Client: The target is an AIG2-like gamma-glutamyl cyclotransferase from Gammaproteobacteria: MDWYFAYGSNMNPARMQARGLMVLEAMPGCLPGYSLCFNKRAMDRAPGRAYANIRHARQDQVEGVLYRLQDAGEIAKLDHFEGTPIYYSRECLPVMTAHGVQAAWVYIANPAFREEGLLPSKDYLAHLLAGRELLSEAYWSALAALPVHPD

The starting binder is a nanobody: QVQLVETGGGLVQAGGSLRLSCAASGNIPTISRMGWYRQAPGKQRELVAAIAYRGRTEYADSVQGRFTISRDNAKNAVYLQMNSLTPEDTAVYFCNARIIDISTPTGTADYWGQGTQVTVSS

Predicted structure:
Amino acid sequence: MDWYFAYGSNMNPARMQARGLMVLEAMPGCLPGYSLCFNKRAMDRAPGRAYANIRHARQDQVEGVLYRLQDAGEIAKLDHFEGTPIYYSRECLPVMTAHGVQAAWVYIANPAFREEGLLPSKDYLAHLLAGRELLSEAYWSALAALPVHPD
Amino acid sequence: QVQLVETGGGLVQAGGSLRLSCAASGNIPTISRMGWYRQAPGKQRELVAAIAYRGRTEYADSVQGRFTISRDNAKNAVYLQMNSLTPEDTAVYFCNARIIDISTPTGTADYWGQGTQVTVSS
Repeated sequence: MDWYFAYGSNMNPARMQARGLMVLEAMPGCLPGYSLCFNKRAMDRAPGRAYANIRHARQDQVEGVLYRLQDAGEIAKLDHFEGTPIYYSRECLPVMTAHGVQAAWVYIANPAFREEGLLPSKDYLAHLLAGRELLSEAYWSALAALPVHPD
Repeated sequence: QVQLVETGGGLVQAGGSLRLSCAASGNIPTISRMGWYRQAPGKQRELVAAIAYRGRTEYADSVQGRFTISRDNAKNAVYLQMNSLTPEDTAVYFCNARIIDISTPTGTADYWGQGTQVTVSS
């Protein structure tokens, strides 16, 4: 599997480059039946801060960036940054695109590291906002209006 | 590699209208942003209008309300409807396309057309 769906900070292409990912293409993607949330504890930060996650939500969808990686082995680089298999696990899920459904890797926070009532930092949220040109106006505006940790 | 071809430039009287078109050719990745820039003699190239893949637009203050940008993602094409033209709009107009290209430090790459002349006579 050489496809990866980013709904969090990796929607920022500069972050993908900085992490050494070899990417052949990027396009908008949509994951139906899930909603975006911020309930993964930021284990490398002071308490109260969260990273992005998704949860089942029958009537909702998650927008993001679908990357075609150079090859099937490339996803292992992301496992390091996601702390897989400890903090996040990856699943192969059907992602909707303008060209049809594409199976892709998607990172989902493990239950042991989920906590409600947390907030993303302003700098972390800025990475999601950097995906704006591939997100719908409504989805991007909702992200831009999210509360952030006051730091 | 993206190649851009502009059409629709020319000579028009003040108060007139022109429609610029630009199409990308080849086997083209998703173009995250398309736009129009212009350069008058002795001046720097400046943004006129841009439009994101999902339709979000941006306009220079000097053209707001007079120019309308649109795109057709199926054709990889961008259009600029220019109304109420004035001599200050005289310039070479360049089509721009931005793609996501992780091989660059910013993660994006810009491509440019050869330009089309727009001349507005008084």

Where do they meet?

Consultant: Numbering each chain sequentially, the binder's CDR1 and CDR2 loops gather around target E133 and L134, beside a target strand carrying A26 to P28. CDR3 reaches the target helix bearing P13, M16 and Q17. All structures and outcomes here are computed predictions, plausible but unverified by measurement.

Client: In the first trial, is T30S a stronger or weaker binder than the start?

Consultant: Weaker, by prediction. Binder T30 rests against target M27, while serine instead hydrogen-bonds to the target's A26 backbone. That bond apparently fails to repay the lost methyl group and its packing. The start remains the running best.

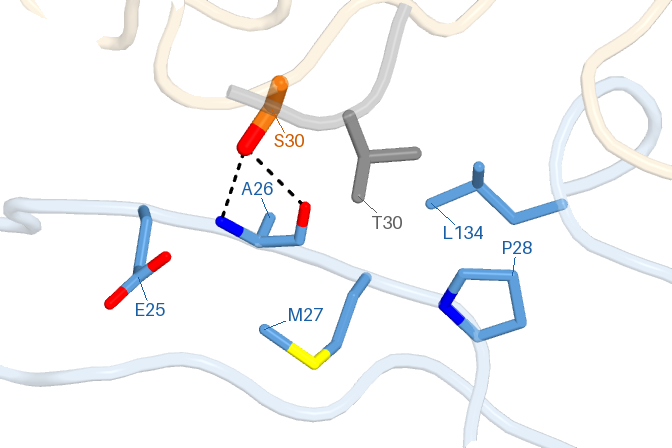
T30S beside target A26, M27 and P28, with the old side chain gray, the new one orange and target residues blue. Each close-up shows one of several predicted models, with close polar atoms joined by dashes; the description keeps to bonds found in a majority of the models.

Client: Is P29I+T30I an upgrade or a downgrade?

Consultant: A large predicted upgrade, and the new running best. In CDR1, P29 has no lasting contact, whereas I29 lies along the target from V23 to A26. Position 30 shifts from target M27 to A26. Binder R54 gains a backbone hydrogen bond with target E133, and binder R56 a salt bridge with target E137, though binder I100 loses packing. Covering the strand with nonpolar side chains probably helps, but neither swap can take sole credit.

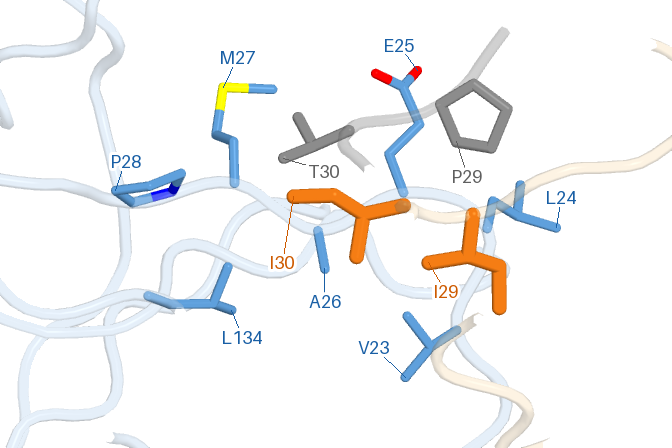
P29I+T30I with target V23 through P28 and L134.

Client: T104L binds about as well as the running best: true or false?

Consultant: True, as modelled. Either side chain at this CDR3 position only grazes target Q17, leaving leucine little to bury. T104 stays.

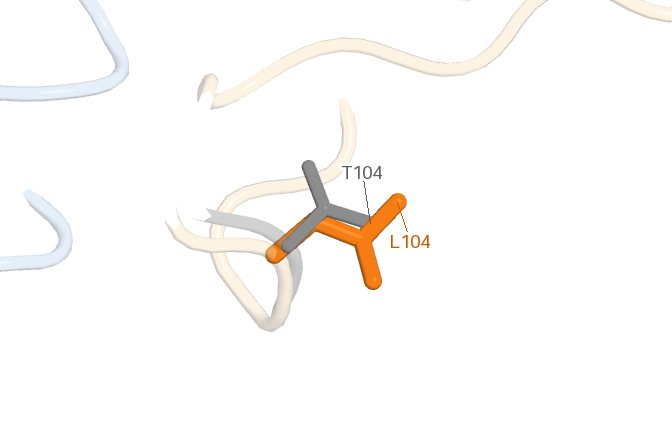
T104L, with no target residue near enough to draw.

Client: Does I29N make a stronger binder or a weaker one?

Consultant: A far weaker one is predicted. Asparagine hydrogen-bonds to the target's L24 backbone but keeps packing only against E25. Binder I30 also leaves target A26, and binder R54 loses its backbone bond to target E133. This stretch seems to need nonpolar coverage more than an amide, so I29 stays.

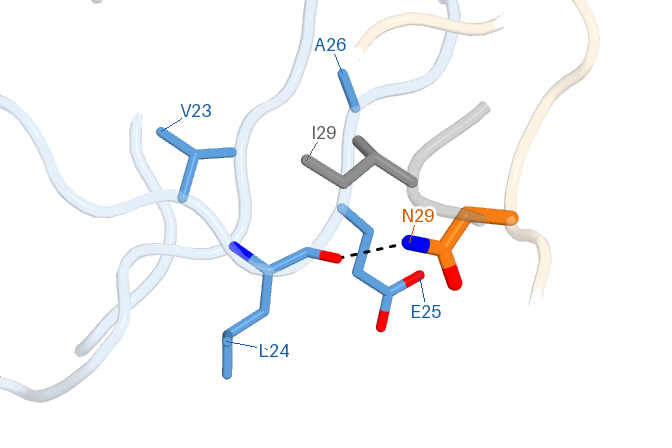
I29N beside target V23, L24, E25 and A26.

Client: Upgrade or downgrade for S103G+T106I?

Consultant: A large computed downgrade. Both original CDR3 residues only skim the target. I106 now settles against target M16 and V23 and forms a backbone bond with L21, while binder I102 loses target P13 and M16. Flexible glycine and a new hydrophobic residue may rearrange the loop at the expense of its existing grip. Neither is kept.

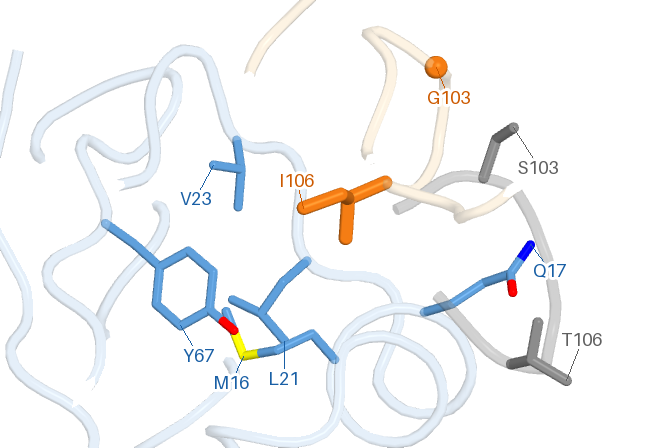
S103G+T106I near target M16, Q17, L21 and V23, with the old binder laid onto the new pose.

Client: Suppose I say Y53F+R56N+I102T roughly matches the running best.

Consultant: The prediction agrees. F53 preserves the ring's contact with target P28 and L134. N56 gives up the salt bridge to target E137, but also removes a positive charge near target R132. T102 covers less of the helix but hydrogen-bonds to the target's L21 backbone. Gains and losses may cancel, and the running best stands.

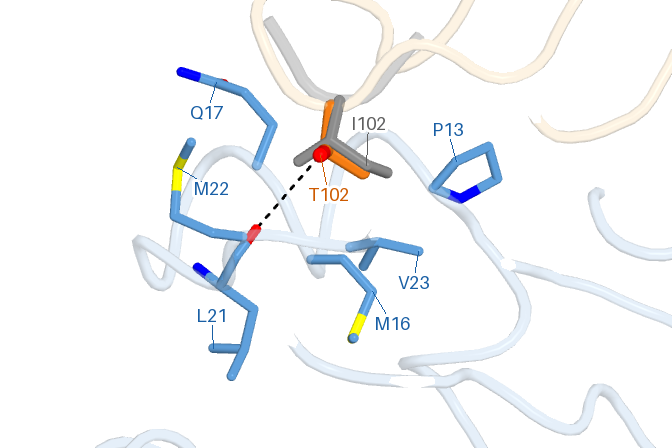
I102T among target P13, M16, Q17, L21 and V23.

Client: Is A52Y stronger or weaker?

Consultant: Far weaker, by prediction, so it is dropped. This small CDR2 alanine sits against target E133. Tyrosine may be too bulky there, but the variant has no reliable modelled placement to confirm that.

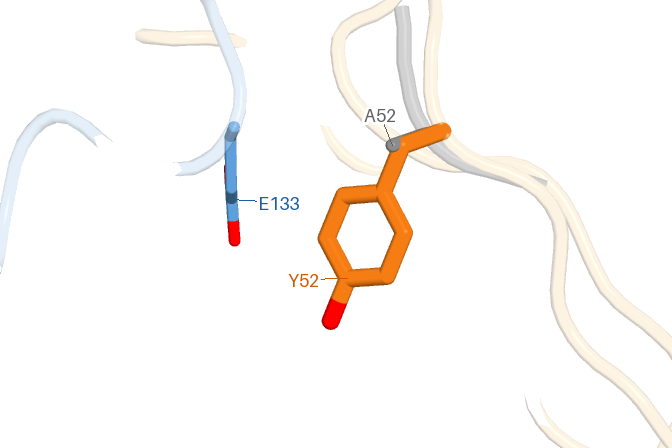
A52Y beside target E133.

Client: Would you call I29W+I102M an upgrade or a downgrade?

Consultant: A large predicted downgrade, and the pair is discarded. W29 bonds to the target's L24 backbone but loses V23 and A26, and binder R54 loses its backbone bond to target E133. M102 touches the same residues as isoleucine. Suspicion therefore falls on the bulky tryptophan, though this trial doesn't isolate it.

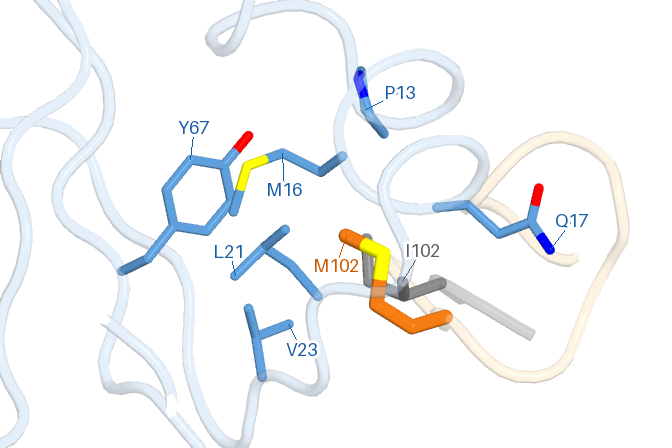
I102M among target P13, M16, Q17 and V23.

Client: True or false: I29Y+R33G+R98N leaves binding about the same?

Consultant: False; it is expected to bind far worse and isn't kept. The swaps replace the strand-covering isoleucine and remove two arginines near the target's acidic E133. Any could matter, and without a trustworthy pose, contacts can't say which.

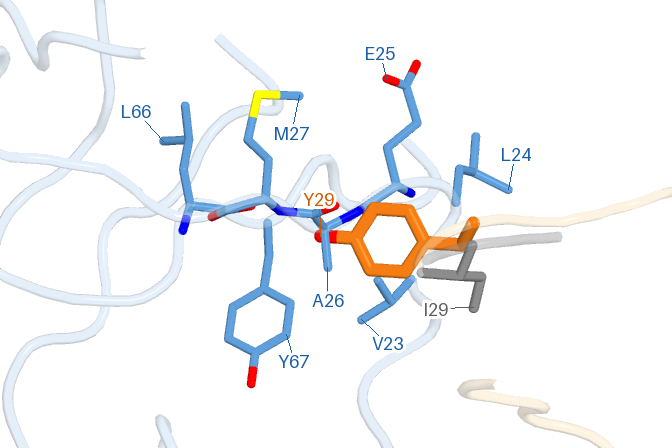
I29Y near target V23 through M27, with the variant laid onto the earlier design's pose.

Client: Does I30L strengthen or weaken binding?

Consultant: Neither, as computed. Leucine keeps target A26 and adds M27 and L134, while binder I100 loses target P13. Either aliphatic shape seems to fit, and touching more residues brings no clear benefit. I30 stays.

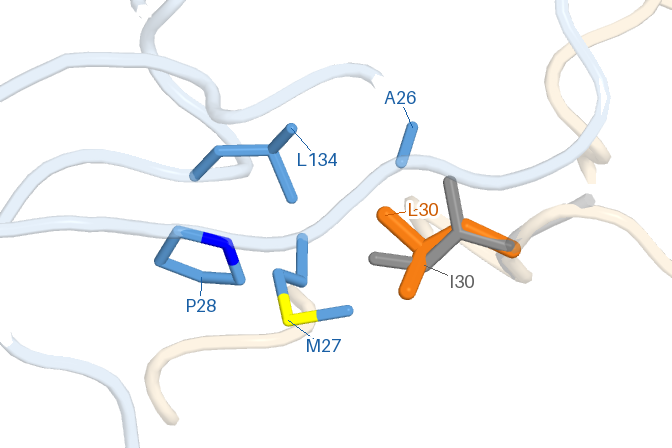
I30L beside target A26, M27, P28 and L134.

Client: Is I30M+S103F+G107H a step up or down?

Consultant: A long step down in predicted binding, so it is set aside. It replaces the isoleucine touching target A26 and enlarges two CDR3 residues at the edge of the target helix. Crowding or lost glycine flexibility is conceivable, but the pose is too uncertain to tell.

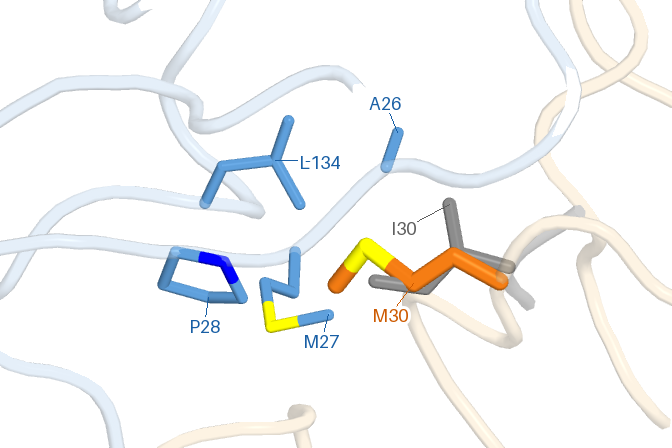
I30M with target A26, M27, P28 and L134.

Client: Is it true that T104H+P105S binds about as well as the running best?

Consultant: True, in the prediction. Before and after, position 104 merely brushes target Q17, and position 105 target A14 and Q17. This part of CDR3 appears tolerant, and the running best is unchanged.

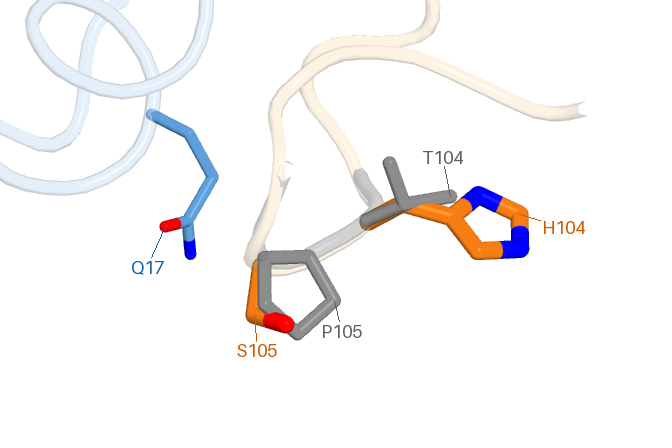
T104H+P105S near target Q17.

Client: Which describes S32N, stronger or weaker?

Consultant: Weaker, as modelled. In CDR1, S32 hydrogen-bonds to target E133, while asparagine only leans against it. The longer amide probably fits less well than the hydroxyl, even though binder R56 gains a salt bridge to that glutamate. The swap is dropped.

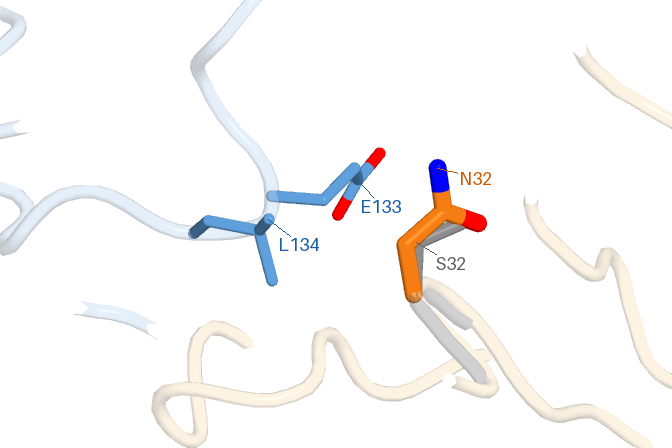
S32N beside target E133 and L134.

Client: And R33N, upgrade or downgrade?

Consultant: A large predicted downgrade. Asparagine keeps contact with target E133 and even adds a hydrogen bond, but binder R54 loses its backbone bond there. Arginine's positive charge and reach plausibly suit this glutamate better, so R33 stays.

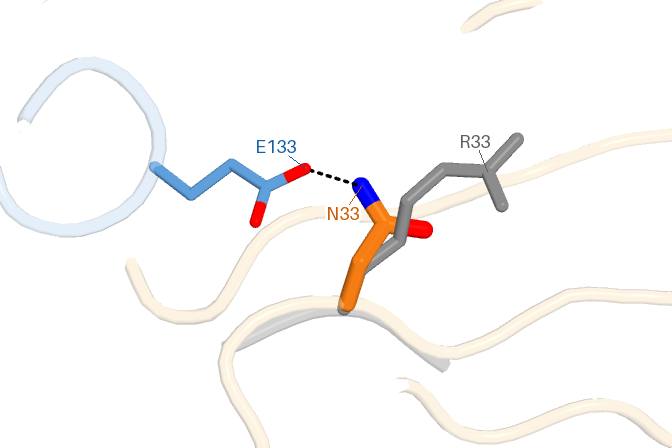
R33N beside target E133.

Client: I29Y+Y53I+R56M ties with the running best: true or false?

Consultant: False; computed binding is far worse. Y29 has no stable hold on the target strand. I53 still meets target P28 and L134, but binder positions 53 and 54 lose their hydrogen bonds to the target backbone, and M56 cannot form the salt bridge with target E137. Both CDR1 and CDR2 seem to loosen, and none of the swaps is kept.

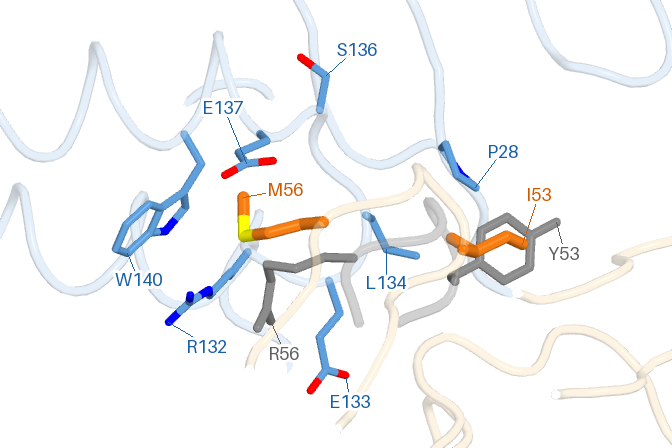
Y53I+R56M with target P28, R132, E133, L134 and E137.

Client: Does S32T bind more strongly or more weakly?

Consultant: More strongly, by prediction, and it becomes the running best. Serine's hydrogen bond gives way to packing against target E133 and L134, although binder I102 loses target P13. Threonine's extra methyl probably fills space beside the leucine.

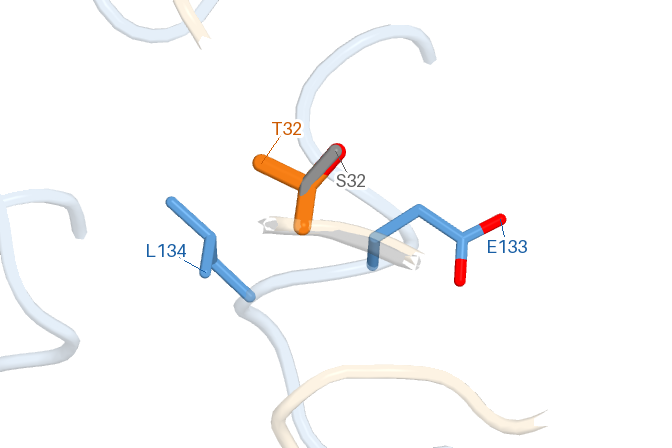
S32T beside target E133 and L134.

Client: Is T32I+R54T an upgrade on that, or a downgrade?

Consultant: Neither; a predicted sideways move, so it isn't adopted. I32 keeps threonine's packing partners. T54 retains target L134 and L135 but loses P28, S136, the E63 salt bridge and the bond to L134's backbone. The contacts don't explain why those losses cost so little.

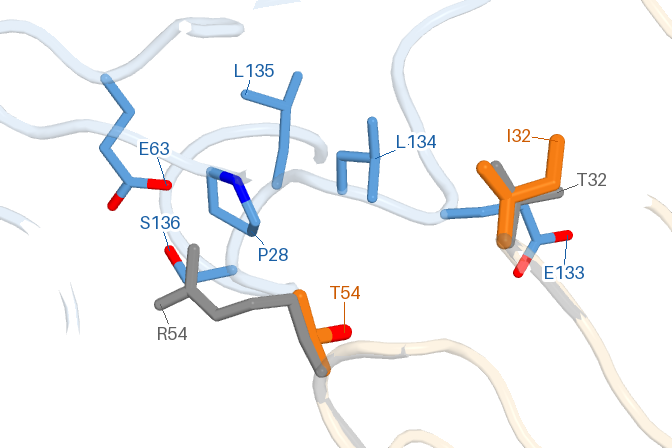
T32I+R54T with target P28, E63 and E133 through S136.

Client: True or false: I102M+T104V+T106E and the running best bind about equally?

Consultant: False; the variant is predicted to bind better and becomes the running best. Flexible M102 reaches target P13 while keeping M16, Q17 and V23. V104 stays peripheral, and E106 loses threonine's backbone bond with target A14. Meanwhile, binder I29 gains a backbone bond with target A26, and binder I30 reaches target L134. Fuller nonpolar coverage may explain the gain, but the credit belongs to the swaps together.

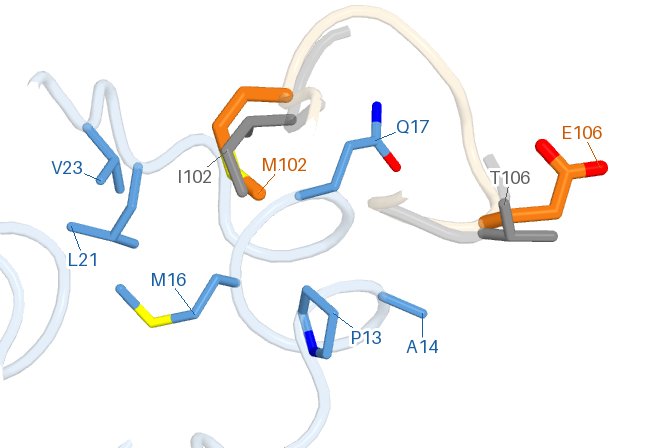
I102M+T106E near target P13, A14, M16, Q17 and V23.

Client: Which design is best overall?

Consultant: The one carrying P29I+T30I+S32T+I102M+T104V+T106E, which has a confidently modelled interface and is predicted to bind far better than the start: QVQLVETGGGLVQAGGSLRLSCAASGNIIIITRMGWYRQAPGKQRELVAAIAYRGRTEYADSVQGRFTISRDNAKNAVYLQMNSLTPEDTAVYFCNARIIDMSVPEGTADYWGQGTQVTVSS

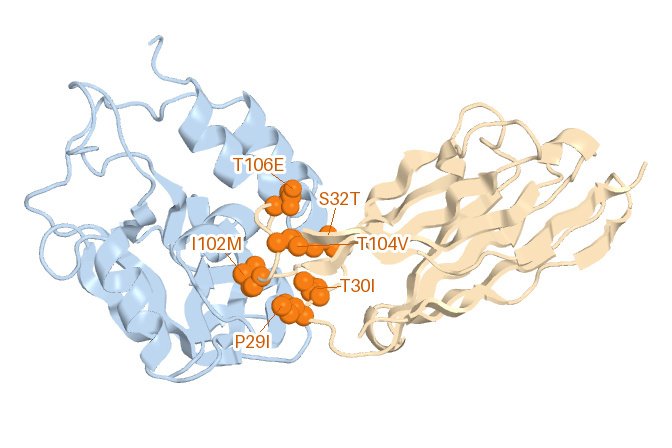
The whole final complex, with the target pale blue, the binder pale orange and side chains that differ from the start as orange spheres.

Client: So what does this target want from a binder?

Consultant: The predictions favor aliphatic coverage of the target from V23 to A26, with isoleucine at binder position 29 and isoleucine or leucine at 30. Around target E133 and L134, they favor a compact branched residue such as threonine at binder 32, arginine at 33 and a small residue at 52, with an aromatic ring fitting at 53. Binder R54 and R56 form salt bridges, though each can be replaced in certain combinations. Against target M16, Q17 and V23, methionine or isoleucine serves at binder 102, while 104 tolerates variety.

They disfavor serine at binder 30, asparagine at 29, 32 or 33, and tyrosine at 52. Aromatics at 29 and swaps at 103 also fare badly, though only seen alongside other changes. Above all, they argue against trading nonpolar packing on the target strand for a side-chain hydrogen bond.